Nanobody recognition of a bacterial DUF4411 family protein

Target, a bacterial DUF4411 family protein or one domain of it: MDLREGPSTRIDLEEDVDVDLLRRVIEEGYARDLTDQEIEIIGRDPFLISHALKSPDQRCVVTAEISKPSKQRANRKVPDVCNDFGIRPMDSF

Starting nanobody, numbered sequentially like the target: QVQLVESGGGLVQAGGSLRLSCAASGSIPSTNIMGWYRQAPGKQRELVAAIYGNVYARYADSVKGRFTISRDNAKNTVYLQMNSLKPGDTAVYYCNLNGSDGGDYENYWGQGTQVTVSS

The two are predicted to dock like this:
Amino acid sequence: MDLREGPSTRIDLEEDVDVDLLRRVIEEGYARDLTDQEIEIIGRDPFLISHALKSPDQRCVVTAEISKPSKQRANRKVPDVCNDFGIRPMDSF
Amino acid sequence: QVQLVESGGGLVQAGGSLRLSCAASGSIPSTNIMGWYRQAPGKQRELVAAIYGNVYARYADSVKGRFTISRDNAKNTVYLQMNSLKPGDTAVYYCNLNGSDGGDYENYWGQGTQVTVSS
């Protein structure tokens, strides 16, 4: 999974974390009461999505995950979470 | 309803190390992000490191490779191991907990601990 800006320019993930955006992605995209096991399942995905959320019109998330809209909580797929925030997901193929 | 107590600051020579600790108590939200911010005189407070859970951490570019954030969830305590300190790391370091208390996102702050790095 990576982050891109403009017409496919890859962005280095060296940006500072916006903790308010990160919190928002976790709680609104996944759940407000994740268990420790669920946090491990989600992994680093919320960090990348939160960076895209800094400029959702300018940034997209590249992922190999396939949309599965019926999944809930920590099992939600990156494309589906991105769509909740108006972030364009792109496949890695 | 969250109290944060920092410790571990002090004076150290350049190249030295310090370990900061921050213990959280009170009504801690189950999903929260803990971290360290710093503020040098005349500058804005900036994020140093944040940790989600006890393994997923991110760092400011200026401290990558030198600082390590860690967290003991059983004790609700976050640590910042600071190695290879530089005079530019001189600042008041603040512990932060970002969590929700049922509606709005809340930021809880410690009182700060001074870190001074002499050349």

All structures and binding effects here are computed rather than measured, and may be mistaken.

The first mutant combines Asn32His in CDR1 with Tyr105Glu in CDR3, and its predicted affinity is about unchanged. The model places neither it nor the starting nanobody reliably on the target, so there are no contacts to compare. The starting design remains the parent, the best design so far, on which each mutant is built.

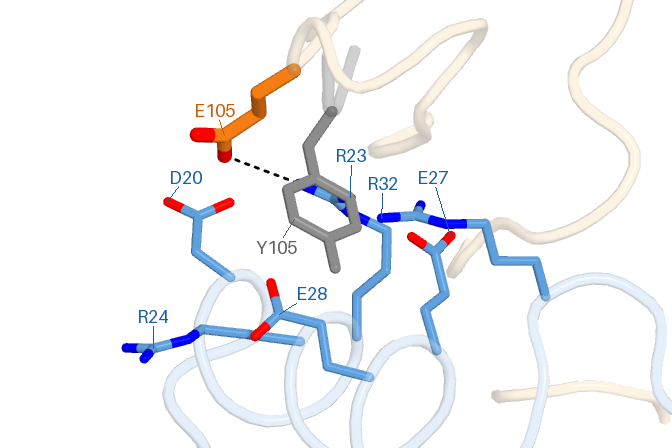
Tyr105Glu near target Arg23, Arg24, Glu27 and Glu28, with the old side chain gray, the new one orange and target residues blue. Each close-up shows one of several predicted models, with close polar atoms joined by dashes; the discussion ignores those that don't recur across predictions.

Asn98Asp with Tyr105Phe, both in CDR3, comes out behind in the prediction. One change adds a charge and the other removes a hydroxyl, but the docking is too uncertain to show which matters. The parent is retained.

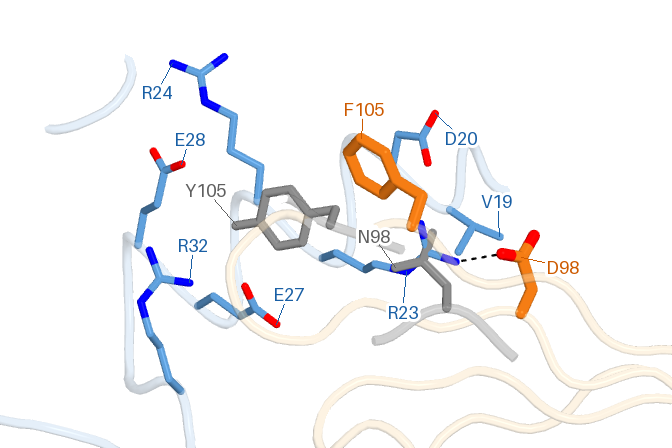
Asn98Asp and Tyr105Phe near target Asp20, Arg23 and Glu27.

Asn32Asp in CDR1 with Asn107Ser in CDR3 is computed to be unfavorable and is dropped. Again no dependable complex emerges to explain the result.

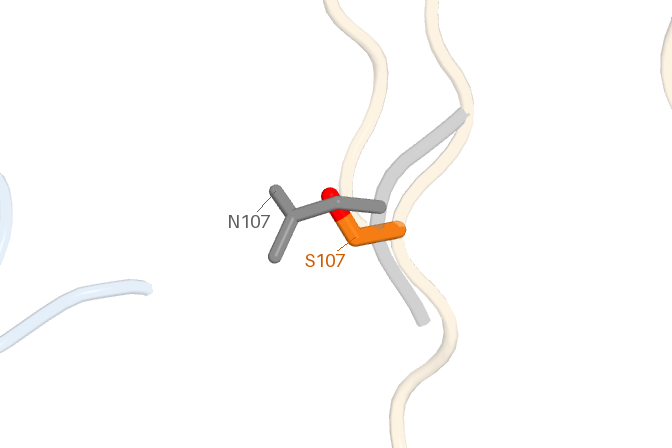
Asn107Ser, with the old binder laid onto the new pose and no target residue close enough to draw.

Pairing Asn32Asp with Tyr52Ser in CDR2 makes the nanobody less likely to bind, by the model. Serine gives up an aromatic surface, though with the orientation unresolved that loss cannot be tied to a contact. Neither change is kept.

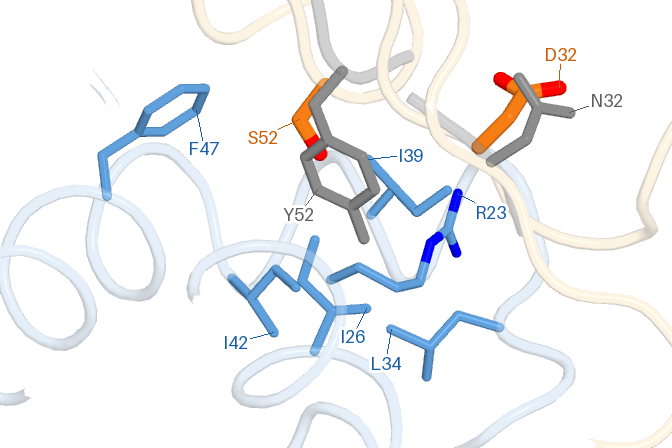
Asn32Asp and Tyr52Ser near target Arg23, Ile26, Ile39 and Phe47.

Ile33Asp in CDR1 and Tyr52Leu together are predicted to weaken binding, and the parent stands. The mutant trades a hydrophobic side chain for a charge and a ring for an aliphatic branch, still without a trustworthy placement.

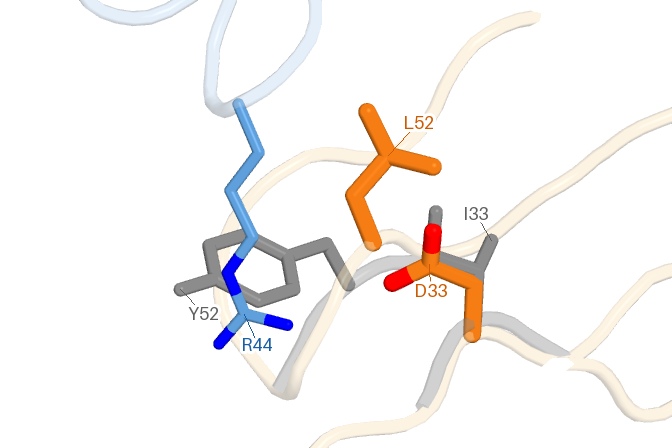
Ile33Asp and Tyr52Leu with target Arg44, the old binder laid onto the new pose.

With Gly53Phe and Tyr56Gln, both in CDR2, predicted affinity is lower. The binding mode stays undefined, leaving the cause open, and the pair is discarded.

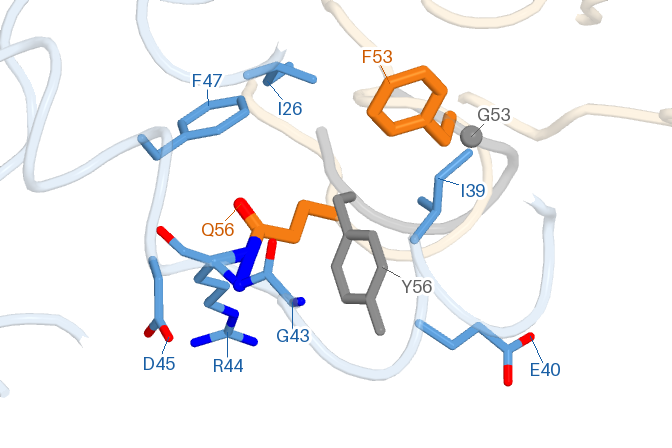
Gly53Phe and Tyr56Gln near target Ile39, Glu40, Arg44 and Phe47.

Val55Arg with Arg58Asn, also in CDR2, comes out far ahead in the prediction and becomes the parent. A well-defined complex now appears. The nanobody's Arg55 forms a salt bridge with target Glu40, on a helix, while its Asn58 hydrogen-bonds to the backbone of target Val17 and rests against Val17 and Phe47. The positive charge has in effect moved to a place with an acidic partner, and the small neutral amide plausibly suits a nonpolar patch better than arginine does. Either change, or both, could be responsible.

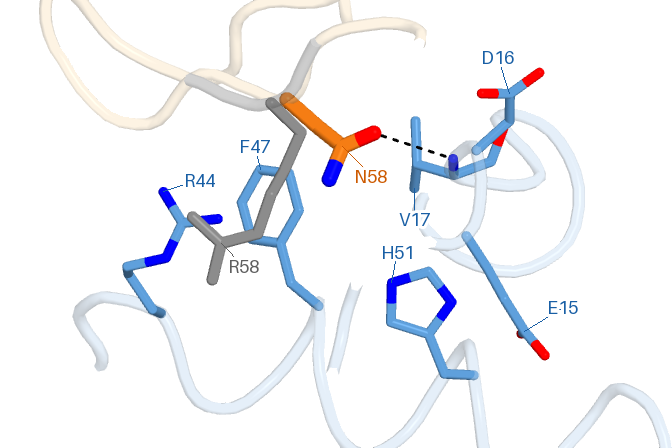
Arg58Asn near target Asp16, Val17, Arg44 and Phe47.

Thr31Ala in CDR1 with Tyr56His is computed to be unfavorable, so the parent is unchanged. The parent's Tyr56 lies across target Ile39, Glu40, Gly43, Arg44 and Phe47 and hydrogen-bonds to Glu40. The smaller histidine covers only Gly43 and Phe47, bonding instead to the Ile39 backbone. Ala31 makes a backbone hydrogen bond to target Arg23, but gives up threonine's contact with Ile26 and Glu27 and its bond to the Arg32 backbone. Reduced coverage at both sites may outweigh the new contacts, which include nanobody Lys64 against target Glu14.

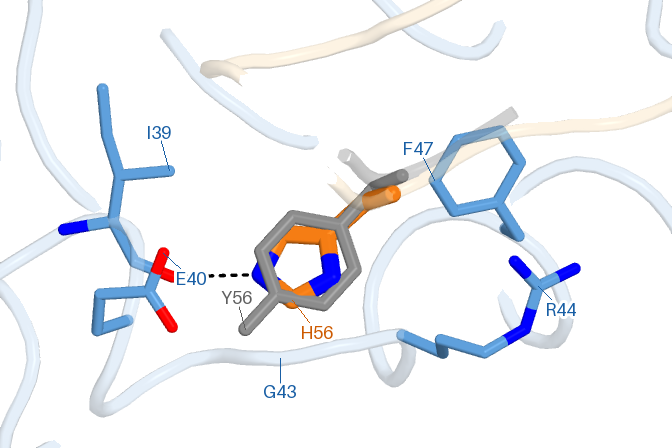
Tyr56His beside target Ile39, Glu40, Gly43, Arg44 and Phe47.

Ser100Thr and Tyr105Pro in CDR3 make the nanobody much more likely to bind, by the model, and both are carried forward. Thr100 preserves serine's hydrogen bond to target Glu27. Pro105 only grazes target Arg23, where tyrosine lay against it and bonded to Glu28, and the nanobody's Asn98 also stops packing against Arg23. The contacts therefore do not explain the gain. Proline and the branched threonine both restrict the backbone, so a stiffer loop is one possibility.

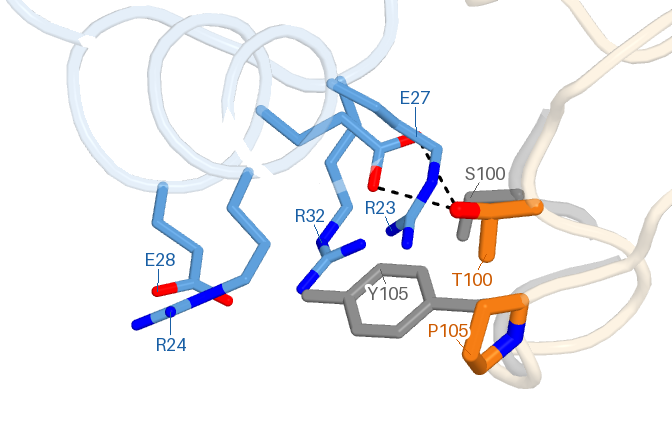
Ser100Thr and Tyr105Pro near target Arg23, Glu27 and Glu28.

The mutant carrying Ile33Phe and Thr100Glu has far lower predicted affinity and is rejected. The model can no longer settle on a complex. In the parent, Ile33 fits against Val19, Leu22 and Arg23 on a target helix, where a phenyl ring may be too bulky. Glu100 puts a negative charge where threonine bonded to target Glu27, inviting repulsion. Either could upset the interface.

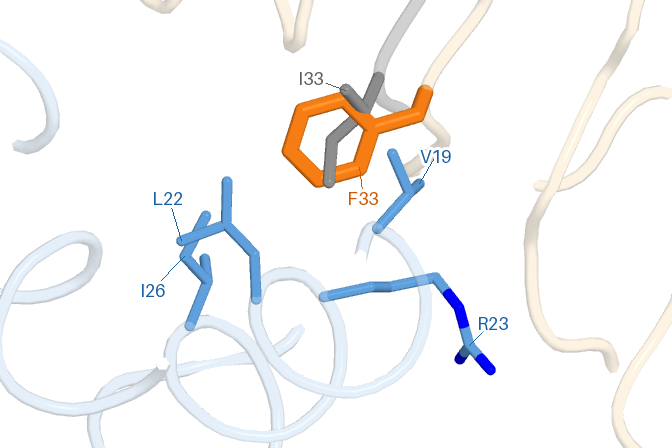
Ile33Phe beside target Val19, Leu22, Arg23 and Ile26.

Thr31Lys with Tyr56Thr is predicted to weaken binding greatly, and the parent stays. Lys31 leaves threonine's site by target Ile26, Glu27 and Arg32 to reach Ile39 and form a salt bridge with Asp36. Thr56 retains only target Arg44 and Phe47, losing the bond to Glu40. In CDR3, Asn98 and Thr100 lose their hydrogen bonds to target Asp20 and Glu27. The new salt bridge, and added contact between nanobody Leu47 and target Val17, apparently cannot offset such widespread losses.

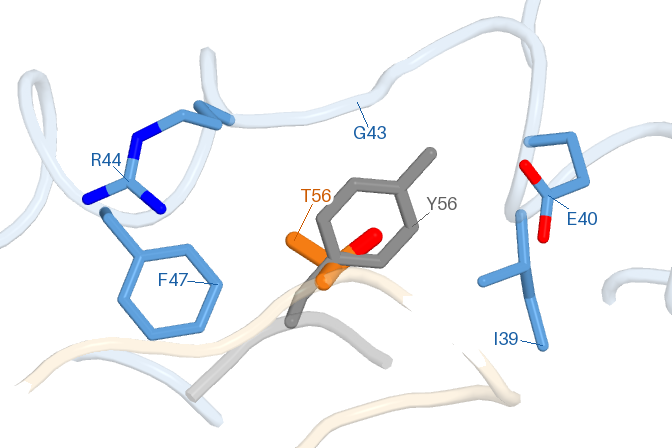
Tyr56Thr beside target Ile39, Glu40, Gly43, Arg44 and Phe47.

Thr31Asn with Asn58Tyr falls behind in the prediction and is set aside. Asn31 shifts from the target's helical Ile26 and Glu27 to the loop of Arg32, Asp33 and Leu34, bonding to the Leu34 backbone. Tyr58 gains a hydrogen bond to target Asp16 and still touches Val17, but loses the bond to the Val17 backbone and the contact with Phe47. The nanobody's Tyr52 also parts from Phe47. Poorer burial of that ring may count for more than the gains, among them a bond from nanobody Asn107 to target Asp20.

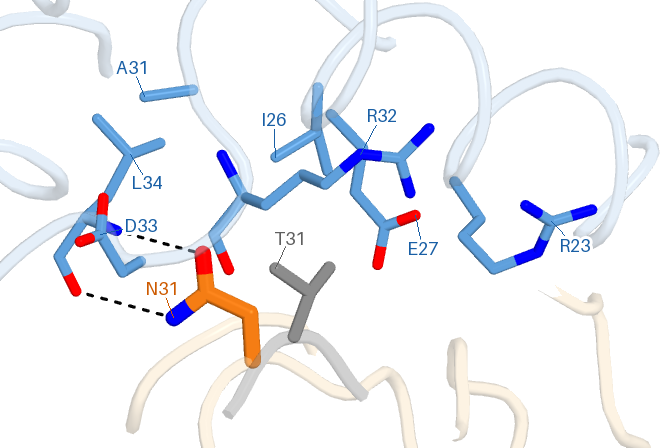
Thr31Asn near target Ile26, Glu27, Arg32, Asp33 and Leu34.

Arg55Lys and Tyr56Lys together are computed to be unfavorable, and neither is adopted. Lys55 scarcely reaches target Glu40, and the salt bridge passes to Lys56, which keeps contact with Gly43 and Phe47 but not with Ile39 or Arg44. Charge pairing alone thus seems insufficient. The parent engages Glu40 from both positions while also covering the neighboring surface with a flat ring.

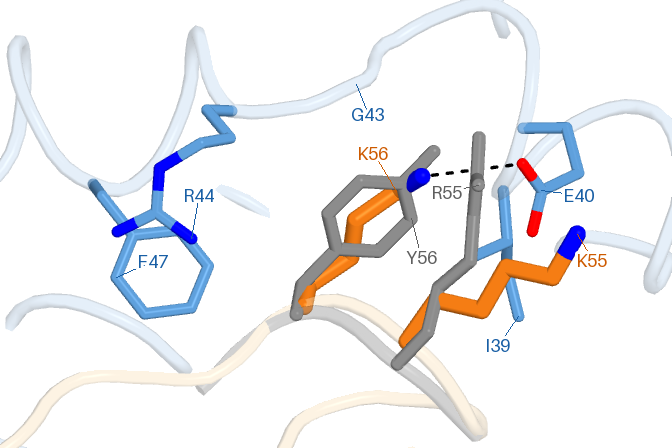
Arg55Lys and Tyr56Lys near target Glu40, Gly43 and Phe47.

Tyr52Trp with Gly99Asn in CDR3 is predicted to strengthen binding, and this mutant becomes the parent. Tryptophan keeps tyrosine's contacts with target Ile26, Ile39 and Phe47 and extends to Ile42 and Pro46, a hydrophobic cluster well suited to a larger ring. Asn99, like glycine, only brushes target Arg23. Meanwhile the nanobody's Thr31 takes over from Thr100 in bonding to target Glu27, and also lies against Arg23 and bonds to it through the backbone. Fuller packing by Trp52 is the likelier explanation, though the changes are not tested separately.

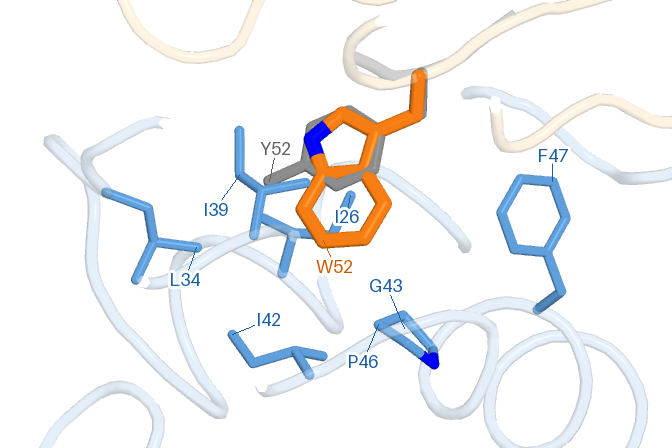
Tyr52Trp among target Ile26, Ile39, Ile42, Pro46 and Phe47.

Ile33Pro with Asn54Lys in CDR2 is less likely to bind, by the model, and is not kept. Pro33 holds isoleucine's contacts with target Val19, Leu22 and Arg23 and adds Ile26. Lys54 merely skims target Asp36, where asparagine had no lasting partner. CDR1 rearranges: Thr31 loses its bonds to target Arg23 and Glu27 and moves against Arg32 and Asp33, while Ser30 bonds to Asp36. Proline may strain this loop, but the contacts alone give no clear cause.

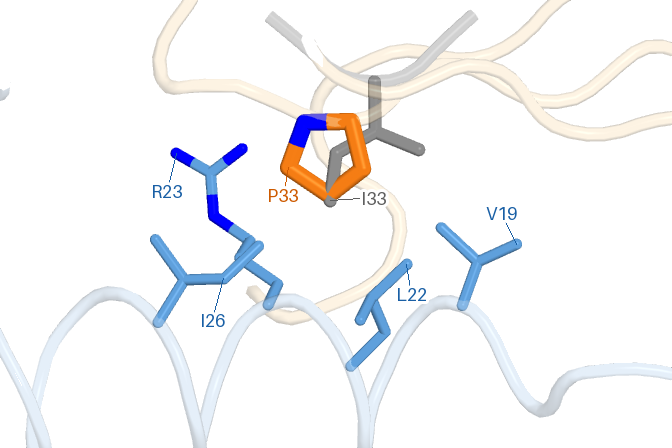
Ile33Pro beside target Val19, Leu22, Arg23 and Ile26.

Pro29Glu in CDR1 with Tyr56Trp leaves predicted affinity about level, so the parent is retained. Glu29 has no stable partner, and proline hardly touched target Arg23. Trp56 covers target Glu40, Gly43, Arg44 and Phe47 much as tyrosine does, bonding to the Ile39 backbone instead of Glu40, which suggests that either large ring can serve. The nanobody's Thr31 again loses its bonds to target Arg23 and Glu27, while its Ser30, Ile33 and Thr100 gain contacts. Those Thr31 bonds therefore look replaceable.

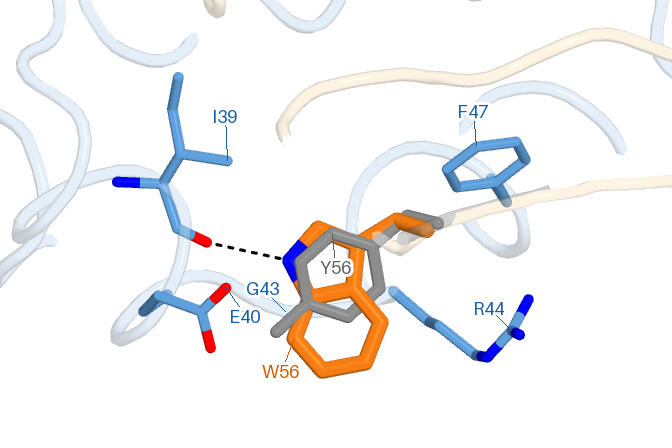
Tyr56Trp beside target Ile39, Glu40, Gly43, Arg44 and Phe47.

Arg55Ile with Tyr59Val in CDR2 comes out far behind in the prediction and is discarded. Isoleucine cannot form the salt bridge to target Glu40 and makes no persistent contact, while Val59 loses only a glancing touch on target Asp16. Thr31 of the nanobody sheds the same bonds as in the preceding mutant, and Ile33, Tyr56 and Pro105 gain contacts. The missing salt bridge is the most evident cause, although Tyr59 might also support the nanobody's own fold.

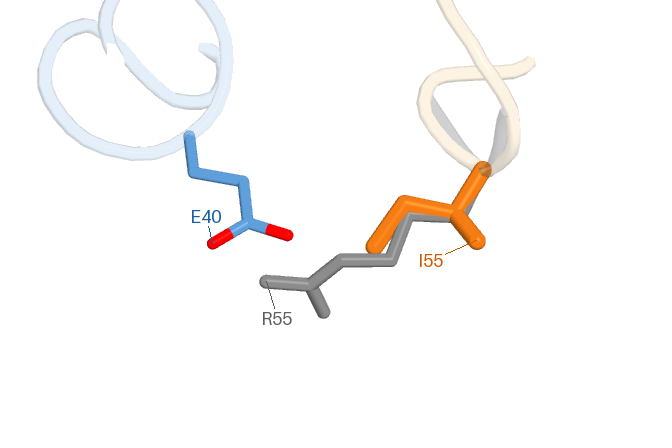
Arg55Ile beside target Glu40.

Thr31Asn with Asn99Arg is computed to be about neutral, and the parent stays. Asn31 once more settles on target Asp33 and Leu34, giving up threonine's bonds to Arg23, Glu27 and Arg32 for one to the Leu34 backbone. Arg99 lightly touches target Arg23 and Glu27 without forming a salt bridge. The nanobody's Asn98 loses bonds to target Asp20 and Arg23, while its Ile33 and Thr100 gain packing against the same helix. Since Thr31Asn appears tolerated here, the earlier setback may owe more to Asn58Tyr, though the parents and accompanying changes differ.

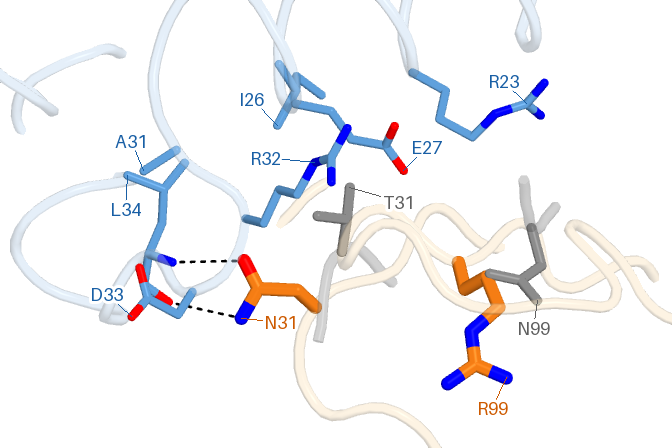
Thr31Asn and Asn99Arg near target Arg23, Glu27, Asp33 and Leu34.

The best design overall carries Tyr52Trp, Val55Arg, Arg58Asn, Gly99Asn, Ser100Thr and Tyr105Pro. It has a confidently modelled interface and is far more likely to bind than the starting nanobody, by the model.

Its sequence is: QVQLVESGGGLVQAGGSLRLSCAASGSIPSTNIMGWYRQAPGKQRELVAAIWGNRYANYADSVKGRFTISRDNAKNTVYLQMNSLKPGDTAVYYCNLNNTDGGDPENYWGQGTQVTVSS

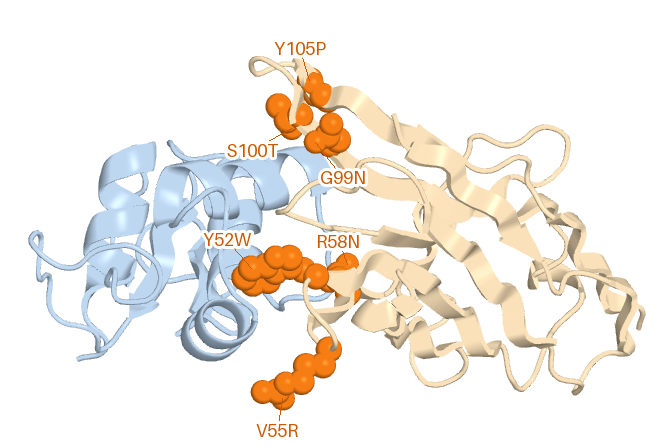
The whole final complex, with the target pale blue, the nanobody pale orange and the side chains that differ from the start as orange spheres.

The predictions favor a binder that covers the target's hydrophobic helical surface and pairs with the polar groups around it. CDR2 carries much of this interface. Position 52 suits tryptophan, against target Ile26, Ile39, Ile42, Pro46 and Phe47. Position 56 suits a large aromatic, tyrosine or probably tryptophan, over target Glu40, Gly43, Arg44 and Phe47. Arginine at 55 reaches target Glu40, and a compact amide at 58 bonds to the target's Val17 backbone.

Along the target helix from Val19 to Glu27, the model favors a medium aliphatic side chain at nanobody position 33 and small neutral polar ones at 31 and 100. The nanobody's Asn98 bonds to target Asp20 and Arg23, and its Pro105 rests against Asp20. Nanobody Asp61 lies near the like-charged target Glu14, a possible repulsion that remains untested.

The predictions argue against smaller or nonaromatic side chains at nanobody position 56, replacing Arg55, tyrosine at 58, phenylalanine or proline at 33, lysine at 31 and an acid at 100. Each of these is seen only alongside another change, so the advice is firmest where several mutants agree, as at positions 55 and 56.